# Mutating a nanobody against a Steroidobacter tetratricopeptide repeat protein

The target is a tetratricopeptide repeat protein from Steroidobacter.

Target sequence: MPEPVPAPVVREPTLSPASRALVNQAQIQLQSKNYPVAASSIERALRIEPGNPLLWIELGKVRQAEGNYVQAENMGRKAASMSVNAPRANSAAWSLIAESLRARGKNVQAREAELRAQGVR

Starting nanobody, numbered sequentially along its chain: QVQLQESGGGLVQAGGSLRLSCAASRSTSDFNLMNWYRQPPGMQRELVATIAIDGNTGYADSVKGRFTISRDRARNTVYLQMNSLKPEDTGVYYCNANLNDIFSVRSKRYWGQGTQVTVSS

Folding the sequences together gives this model.
């Protein structure tokens, strides 16, 4: 009879006020399809908070919008590695991975990423 | 469910002013971006102005200096103040909102029904 595993401590990340302002700027630029400027804003936020998985997800969204699905997947995997104790952030990271894989026609891998986004291992 | 209702459109002489309103059925703090689009006769819908949750704004080049987007949080309403109107500003103006969910890869977007603005010579 295996011993019960203690529940992990859930610590969802937030954005600092400086990072939130930069993300908002990036989102405005994304709507105008200004991908280099949008990415630059997120990269500035990453220099402030390099360990925040939400910022890697936001950068991945920019890469996805410009059609750079390989980089979008890589950003998603970076975020996933940083969010093992943050189920909401981790789910968003795996959803980004899944969408990027589907865009590249890697449907089996995309389905596996979707299951991880739903919390299925 | 989100409902957006535009008002304030009408017929105005060139050089005149109008203020459009977009009343939201829920708090405007629930949206990371609220936007105004317009559809000129026979043309595709185009982005006119954006306001982010933190108050940052963005404008199409064709309206900079003449149009101002603003938000009244107490009334759950976003405004578009349109000054120095030109005949080329004629079109149906739509309110649009992006749901604020930092943990979602894809934002849900909501559209109003539109309000007609006609600028005569």
């Amino acid at each position: 009879m295996p011993e019960p595993v203690p529940a992990p401590v859930v610590r969802e990340p937030t954005l600092s006020p400086a990072s939130r302002a930069l993300v908002n700027q990036a989102q405005i630029q994304l709507q105008s399809k200004n991908y280099p400027v949008a990415a630059s804003s997120i990269e500035r936020a990453l220099r402030i908070e390099p360990g925040n998985p939400l910022l890697w997800i936001e950068l991945g969204k920019v890469r996805q919008a410009e059609g750079n699905y390989v980089q979008a997947e890589n950003m998603g995997r970076k975020a996933a590695s940083m969010s093992v104790n943050a189920p909401r952030a981790n789910s968003a990271a795996w959803s980004l991975i899944a969408e990027s894989l589907r865009a590249r026609g890697k449907n089996v891998q995309a389905r596996e990423a979707e299951l991880r986004a739903q919390g299925v291992r | 469910q989100v409902q957006l209702q535009e008002s304030g459109g009408g017929l105005v002489q060139a050089g005149g002013s109008l203020r459009l309103s977009c009343a939201a059925s829920r708090s405007t703090s629930d949206f990371n971006l609220m936007n105004w689009y317009r559809q000129p006769p026979g043309m595709q819908r185009e982005l006119v102005a954006t306001i982010a949750i933190d108050g940052n704004t963005g404008y199409a080049d064709s309206v900079k200096g003449r149009f101002t987007i603003s938000r009244d949080r107490a009334r759950n309403t976003v405004y578009l103040q349109m000054n120095s109107l030109k005949p080329e500003d004629t079109g149906v103006y739509y309110c649009n909102a992006n749901l604020n969910d930092i943990f979602s890869v894809r934002s849900k977007r909501y559209w109003g029904q539109g309000t007609q603005v006609t600028v005569s010579s």

All structures and binding outcomes here are computed, not measured.

## I53N and V105I

The first mutant combines I53N in CDR2 with V105I in CDR3, and its predicted affinity is essentially unchanged. Residue 53 only grazes target N24 in either form. V105 lies against target A92, S95 and L96, while the longer isoleucine trades A92 for K61 and E99. The extra reach brings no evident benefit, so the starting design is kept.

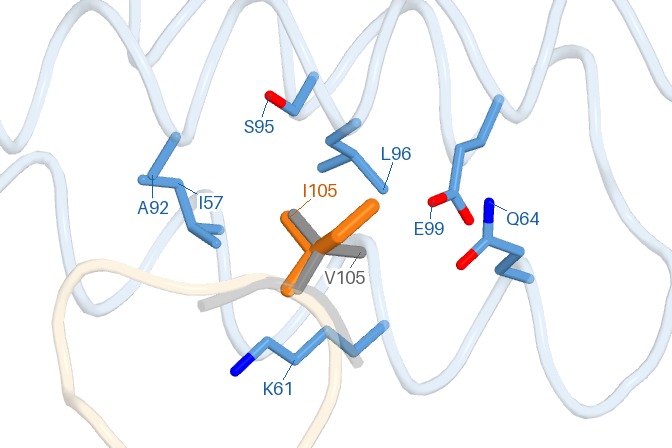
V105I beside target K61, A92, S95, L96 and E99, with the old side chain in gray, the new one in orange and target residues in blue. Each close-up shows one of several predicted models, with close polar atoms joined by dashes; the text follows the consensus of the predictions, so the two can differ.

## D54H

The CDR2 mutation D54H is expected to reduce affinity. D54 rests against target N24 and hydrogen-bonds to it, whereas the histidine mutant cannot be placed reliably on the target. With target R20 nearby, a small acidic side chain probably fits better than a bulkier, largely neutral ring. D54 stays.

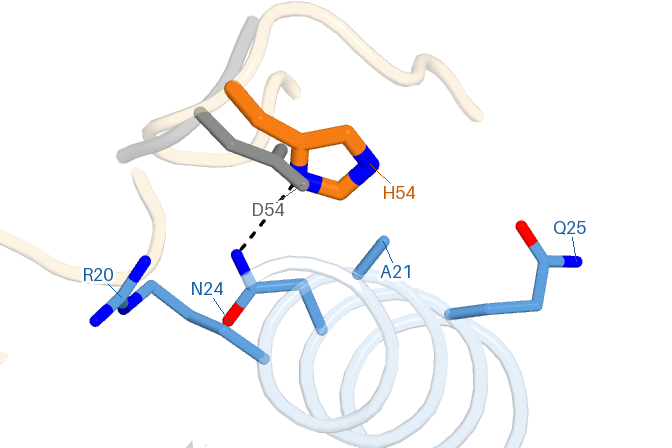
D54H with target R20, A21, N24 and Q25.

## I102P

With I102P in CDR3, the score hardly moves. Isoleucine makes hydrophobic contact with target L15 and L54, while proline merely brushes L54. Either those contacts contribute little or the rigidity of proline offsets their loss. The mutation is not kept.

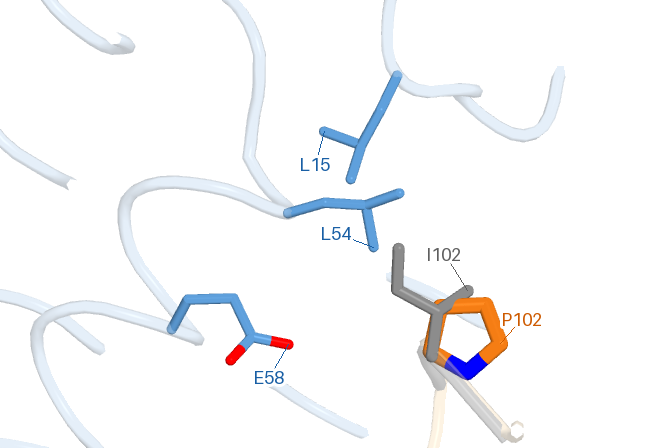
I102P with target L15, L54 and E58.

## G58Y and I102Y

Pairing G58Y in CDR2 with I102Y is expected to enhance affinity. G58 scarcely reaches target I28, but Y58 settles against it. Y102 keeps the contact with target L15, exchanges L54 for R20 and V23, and hydrogen-bonds to N24. Elsewhere, binder L33 meets target I28, binder F103 meets target P13, and binder N98 gains a hydrogen bond to target Q31.

Both rings plausibly cover exposed hydrophobic surface, though neither can be credited alone. This mutant becomes the best design so far.

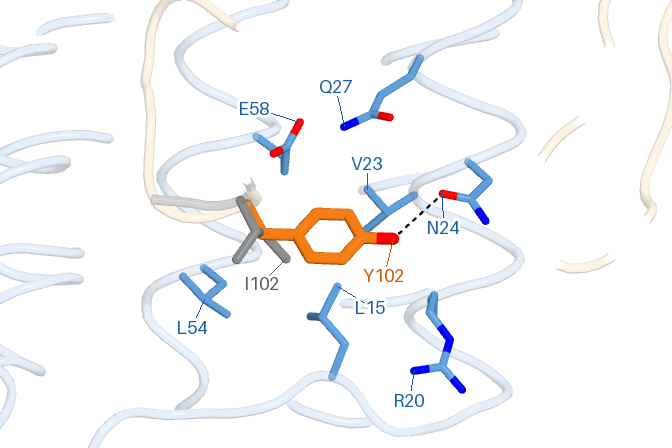
I102Y with target L15, R20, V23, N24 and L54.

## N35D and Y102R

The mutant carrying N35D in CDR1 and Y102R is far inferior by the score. It has no dependable bound arrangement, so only the old contacts offer clues. N35 hydrogen-bonds to target Q31, and aspartate would replace its donor group with a negative charge. Arginine at 102 would bring a positive charge toward target R20 and the hydrophobic L15 and V23. Either change could be responsible, and both are discarded.

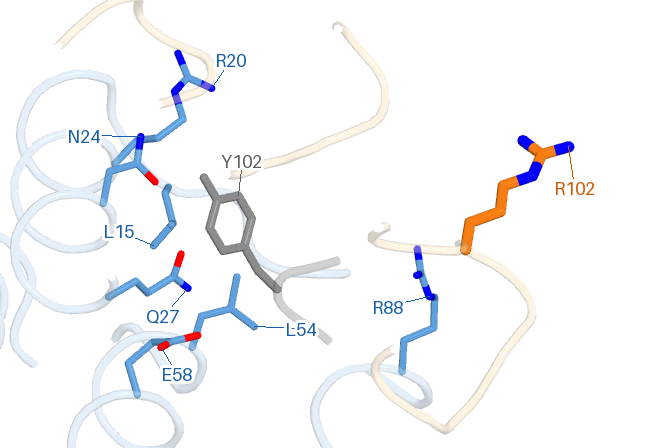
Y102R, overlaid on the earlier design's pose, with target L15, R20, N24 and L54.

## N98H and F103K

Together, the CDR3 mutations N98H and F103K are expected to reduce affinity sharply. In the best design so far, N98 hydrogen-bonds to target Q31, and F103 nestles among target E12, P13, L54, R88 and A89. How the mutant would sit is uncertain. A flexible, charged lysine seems a poor substitute for that ring, especially beside target R88, but the histidine may share the blame. Neither mutation goes forward.

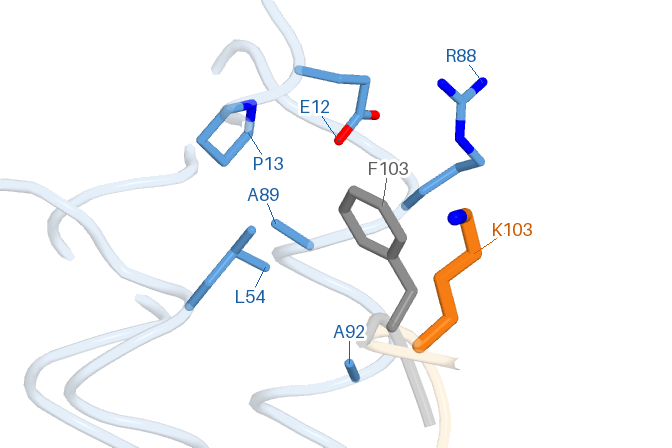
F103K with target E12, P13, L54, R88 and A89.

## N32Q and Y102N

Combining N32Q in CDR1 with Y102N gives a mutant that is inferior by the score. N32 lightly touches target N24 and Q27, and the longer glutamine hydrogen-bonds to N24. N102 contacts target L54 but gives up the tyrosine's contacts with L15, R20 and V23 and its hydrogen bond to N24. Binder F103 also loses target P13. Poorer hydrophobic coverage may outweigh the new bond, although the two mutations are not separated. Both are dropped.

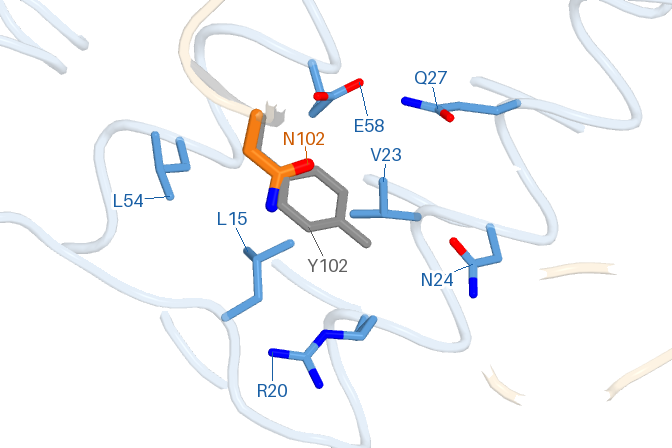
Y102N with target L15, R20, V23, N24 and L54.

## Y102L and R109H

Y102L and R109H, both in CDR3, leave predicted affinity about level. Leucine lies against target L15 and L54, without the tyrosine's reach to R20, V23 and N24. Residue 109 skims target Q31 before and after, and binder N98 loses its hydrogen bond to that glutamine. Position 102 thus appears to accept an aliphatic side chain in place of the ring. The best design so far retains Y102 and R109.

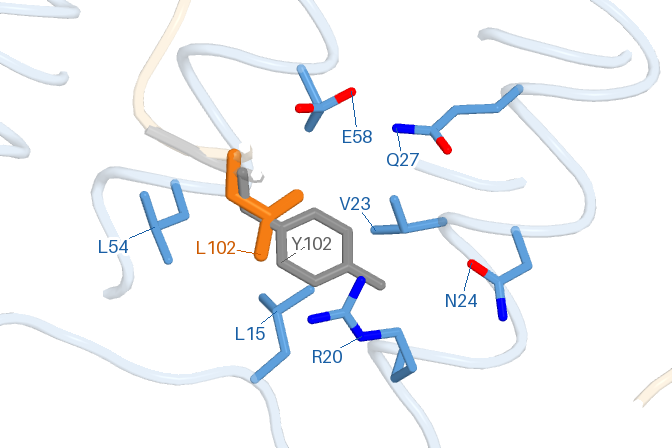
Y102L with target L15, R20, V23, N24 and L54.

## A52G

A52G in CDR2 is expected to enhance affinity. Alanine presses against target N24, while glycine only grazes N24 and I28, and the gains appear at other positions. Binder N32 forms a backbone hydrogen bond to target N24, and framework L47 contacts target Q31. Binder T50 swaps its contact with target I28 for a hydrogen bond to Q31, while binder Y102 lets go of target R20 and V23.

Removing a methyl group may let the nanobody seat differently against this helix, which shows why neighboring contacts are worth checking. G52 is carried forward.

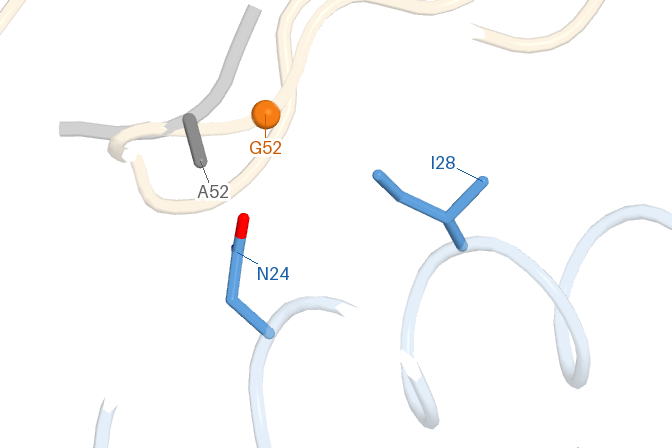
A52G with target N24 and I28.

## S107P

The CDR3 mutant S107P is superior by the score. Neither serine nor proline makes lasting contact with the target here, but binder V105 gains contact with target K61, and binder D54 gains a backbone hydrogen bond to target N24. Proline restricts the backbone and may hold the loop in a favorable shape. P107 joins the best design so far.

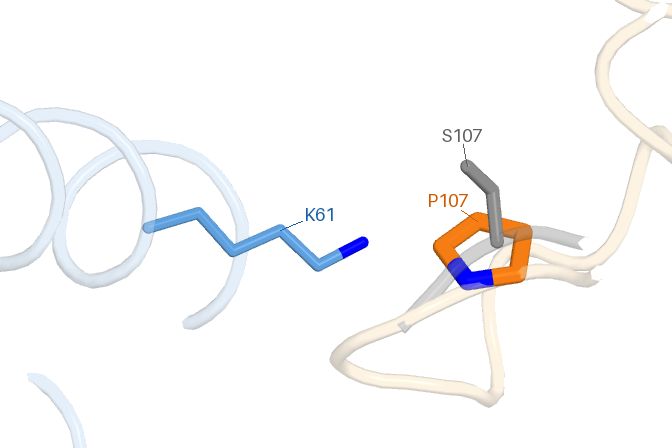
S107P with target K61.

## N56G and F103Y

Little change in affinity is expected from N56G in CDR2 together with F103Y. N56 has only glancing contacts with target A21, N24, Q25 and I28, and glycine retains just the last. Y103 keeps the ring against target E12, L54, R88 and A89 and hydrogen-bonds to the backbone of P13. Possibly offsetting that gain, binder D54 loses its backbone bond to target N24, and binder Y102 loses contact with target L54. Neither mutation is adopted.

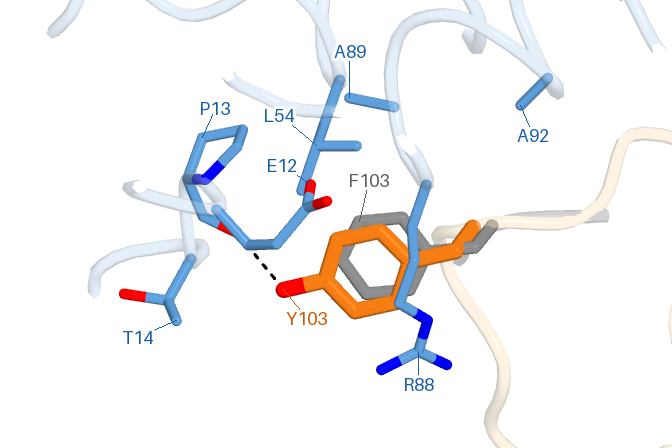
F103Y with target E12, P13, L54, R88 and A89.

## R109Y

R109Y is expected to reduce affinity. Arginine and tyrosine both just brush target Q31, so the local contacts do not explain the result. Hydrogen bonds disappear elsewhere, however: binder N32 to target Q27, binder N98 to target Q31, and the backbone bond from binder D54 to target N24. The large ring may shift how the nanobody sits. R109 remains.

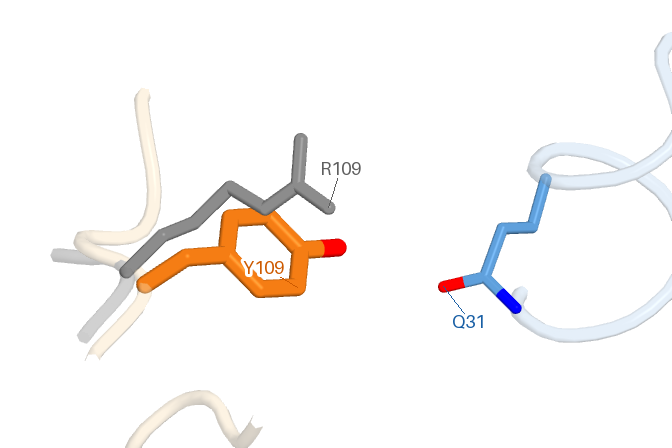
R109Y with target Q31.

## V105D

For V105D, a large reduction in affinity is expected. Valine sits against target K61, S95 and L96, and the aspartate mutant finds no reliable placement. Burying a carboxylate beside target L96 and near the acidic E99 is probably costly, even with K61 close by. The earlier tolerance of isoleucine also suggests a hydrophobic site. V105 is retained.

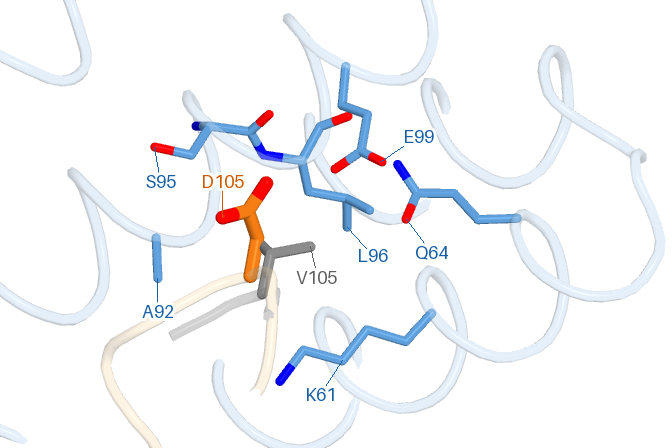
V105D with target K61, S95, L96 and E99.

## G52A and F103Y

A mutant with G52A and F103Y is inferior by the score. Residue 52 touches target N24 and I28 only lightly in either form, and Y103 again hydrogen-bonds to the backbone of target P13. Binder Y58 gains a hydrogen bond to target S32, and binder Y102 regains target R20 and N24. Against this, binder N32 and I53 lose their backbone hydrogen bonds to target N24, and I53 no longer rests on it.

Since glycine at 52 helps on its own and F103Y appears in a neutral pair, the restored methyl group is the likelier cause. G52 and F103 stay.

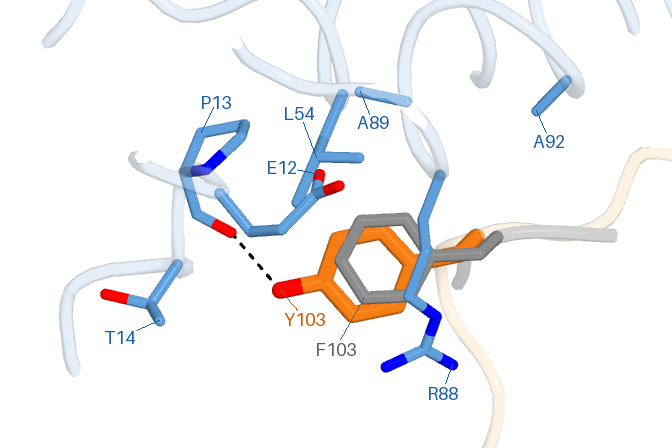
F103Y with target E12, P13, T14, L54 and R88.

## I53F and P107N

Introducing I53F with P107N is expected to reduce affinity greatly. F53 preserves the backbone hydrogen bond to target N24, but leans on R20 instead of N24. N107 makes faint contact with target Q27 and K61, where proline has no steady partner.

The interactions that arrived with proline vanish: binder V105 with target K61, and the backbone bond of binder D54 with target N24. This suggests a loosened loop, although the bulky phenylalanine may also contribute. Both mutations are set aside.

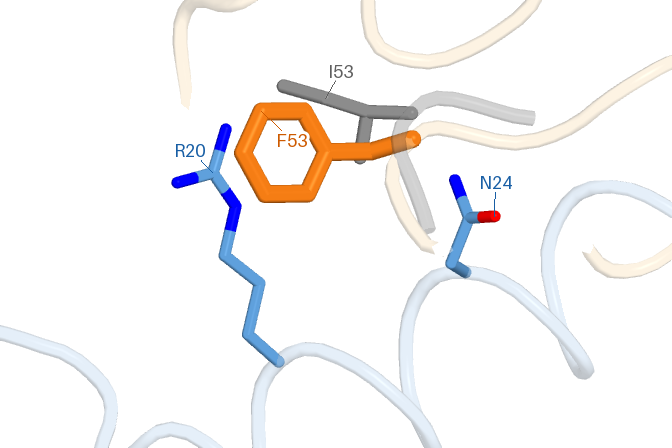
I53F with target R20 and N24.

## S29D and N98Q

With S29D in CDR1 and N98Q, the mutant is superior by the score. Residue 29 has no persistent target contact in either form, and Q98 gives up the hydrogen bond to target Q31 without replacing it. Binder V105 also loses target K61. The contacts do not account for the improvement, and neither mutation is tested alone. Both are carried forward.

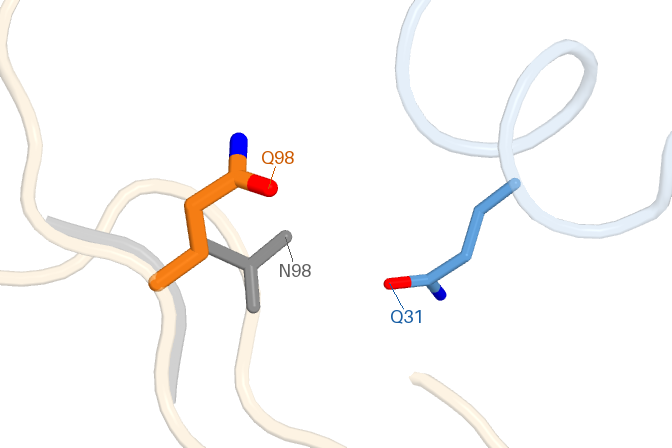
N98Q with target Q31.

## The resulting design

The best design overall carries S29D, A52G, G58Y, N98Q, I102Y and S107P. It is far superior to the start by the score, and its interface is predicted with confidence.

Final sequence: QVQLQESGGGLVQAGGSLRLSCAASRSTDDFNLMNWYRQPPGMQRELVATIGIDGNTYYADSVKGRFTISRDRARNTVYLQMNSLKPEDTGVYYCNAQLNDYFSVRPKRYWGQGTQVTVSS

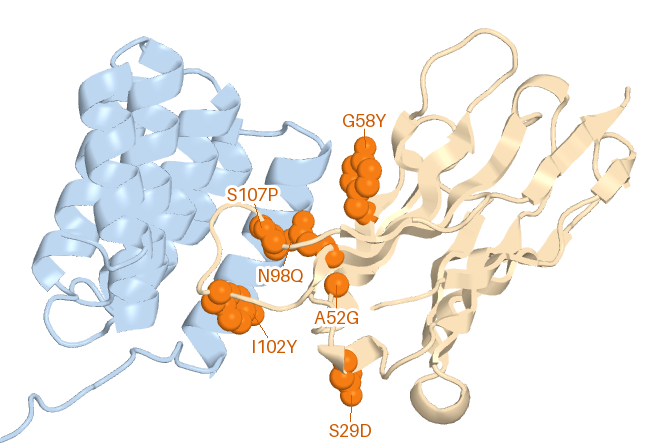
The final complex, with the target in pale blue, the nanobody in pale orange and side chains that differ from the start as orange spheres.

## What this target wants from a binder

The predictions favor a CDR3 with hydrophobic side chains flanked by complementary charges. Binder F103 sits among target E12, P13, L54, R88 and A89, where tyrosine also seems acceptable. Binder Y102 covers target L15, V23 and L54, with leucine a plausible alternative. Position 105 suits valine or isoleucine against target S95 and L96. On either side, binder D101 and R106 form salt bridges with target R88 and E99, respectively.

Along the target helix from R20 to S32, the favored surface mixes polar and hydrophobic partners. Binder D54 pairs with target R20, binder N32 hydrogen-bonds to target N24 and Q27, and binder N35 and T50 do so with target Q31. Binder L33 and Y58 cover target I28, and binder L47 rests on target Q31. Glycine at 52 and proline at 107 appear to help indirectly, by shaping the fit.

The predictions argue most directly against aspartate at 105, histidine at 54 and tyrosine at 109, and they prefer glycine to alanine at 52. They also caution against charge at 35, 102 or 103, asparagine at 102 or 107, and phenylalanine at 53, although that evidence comes only from paired mutations.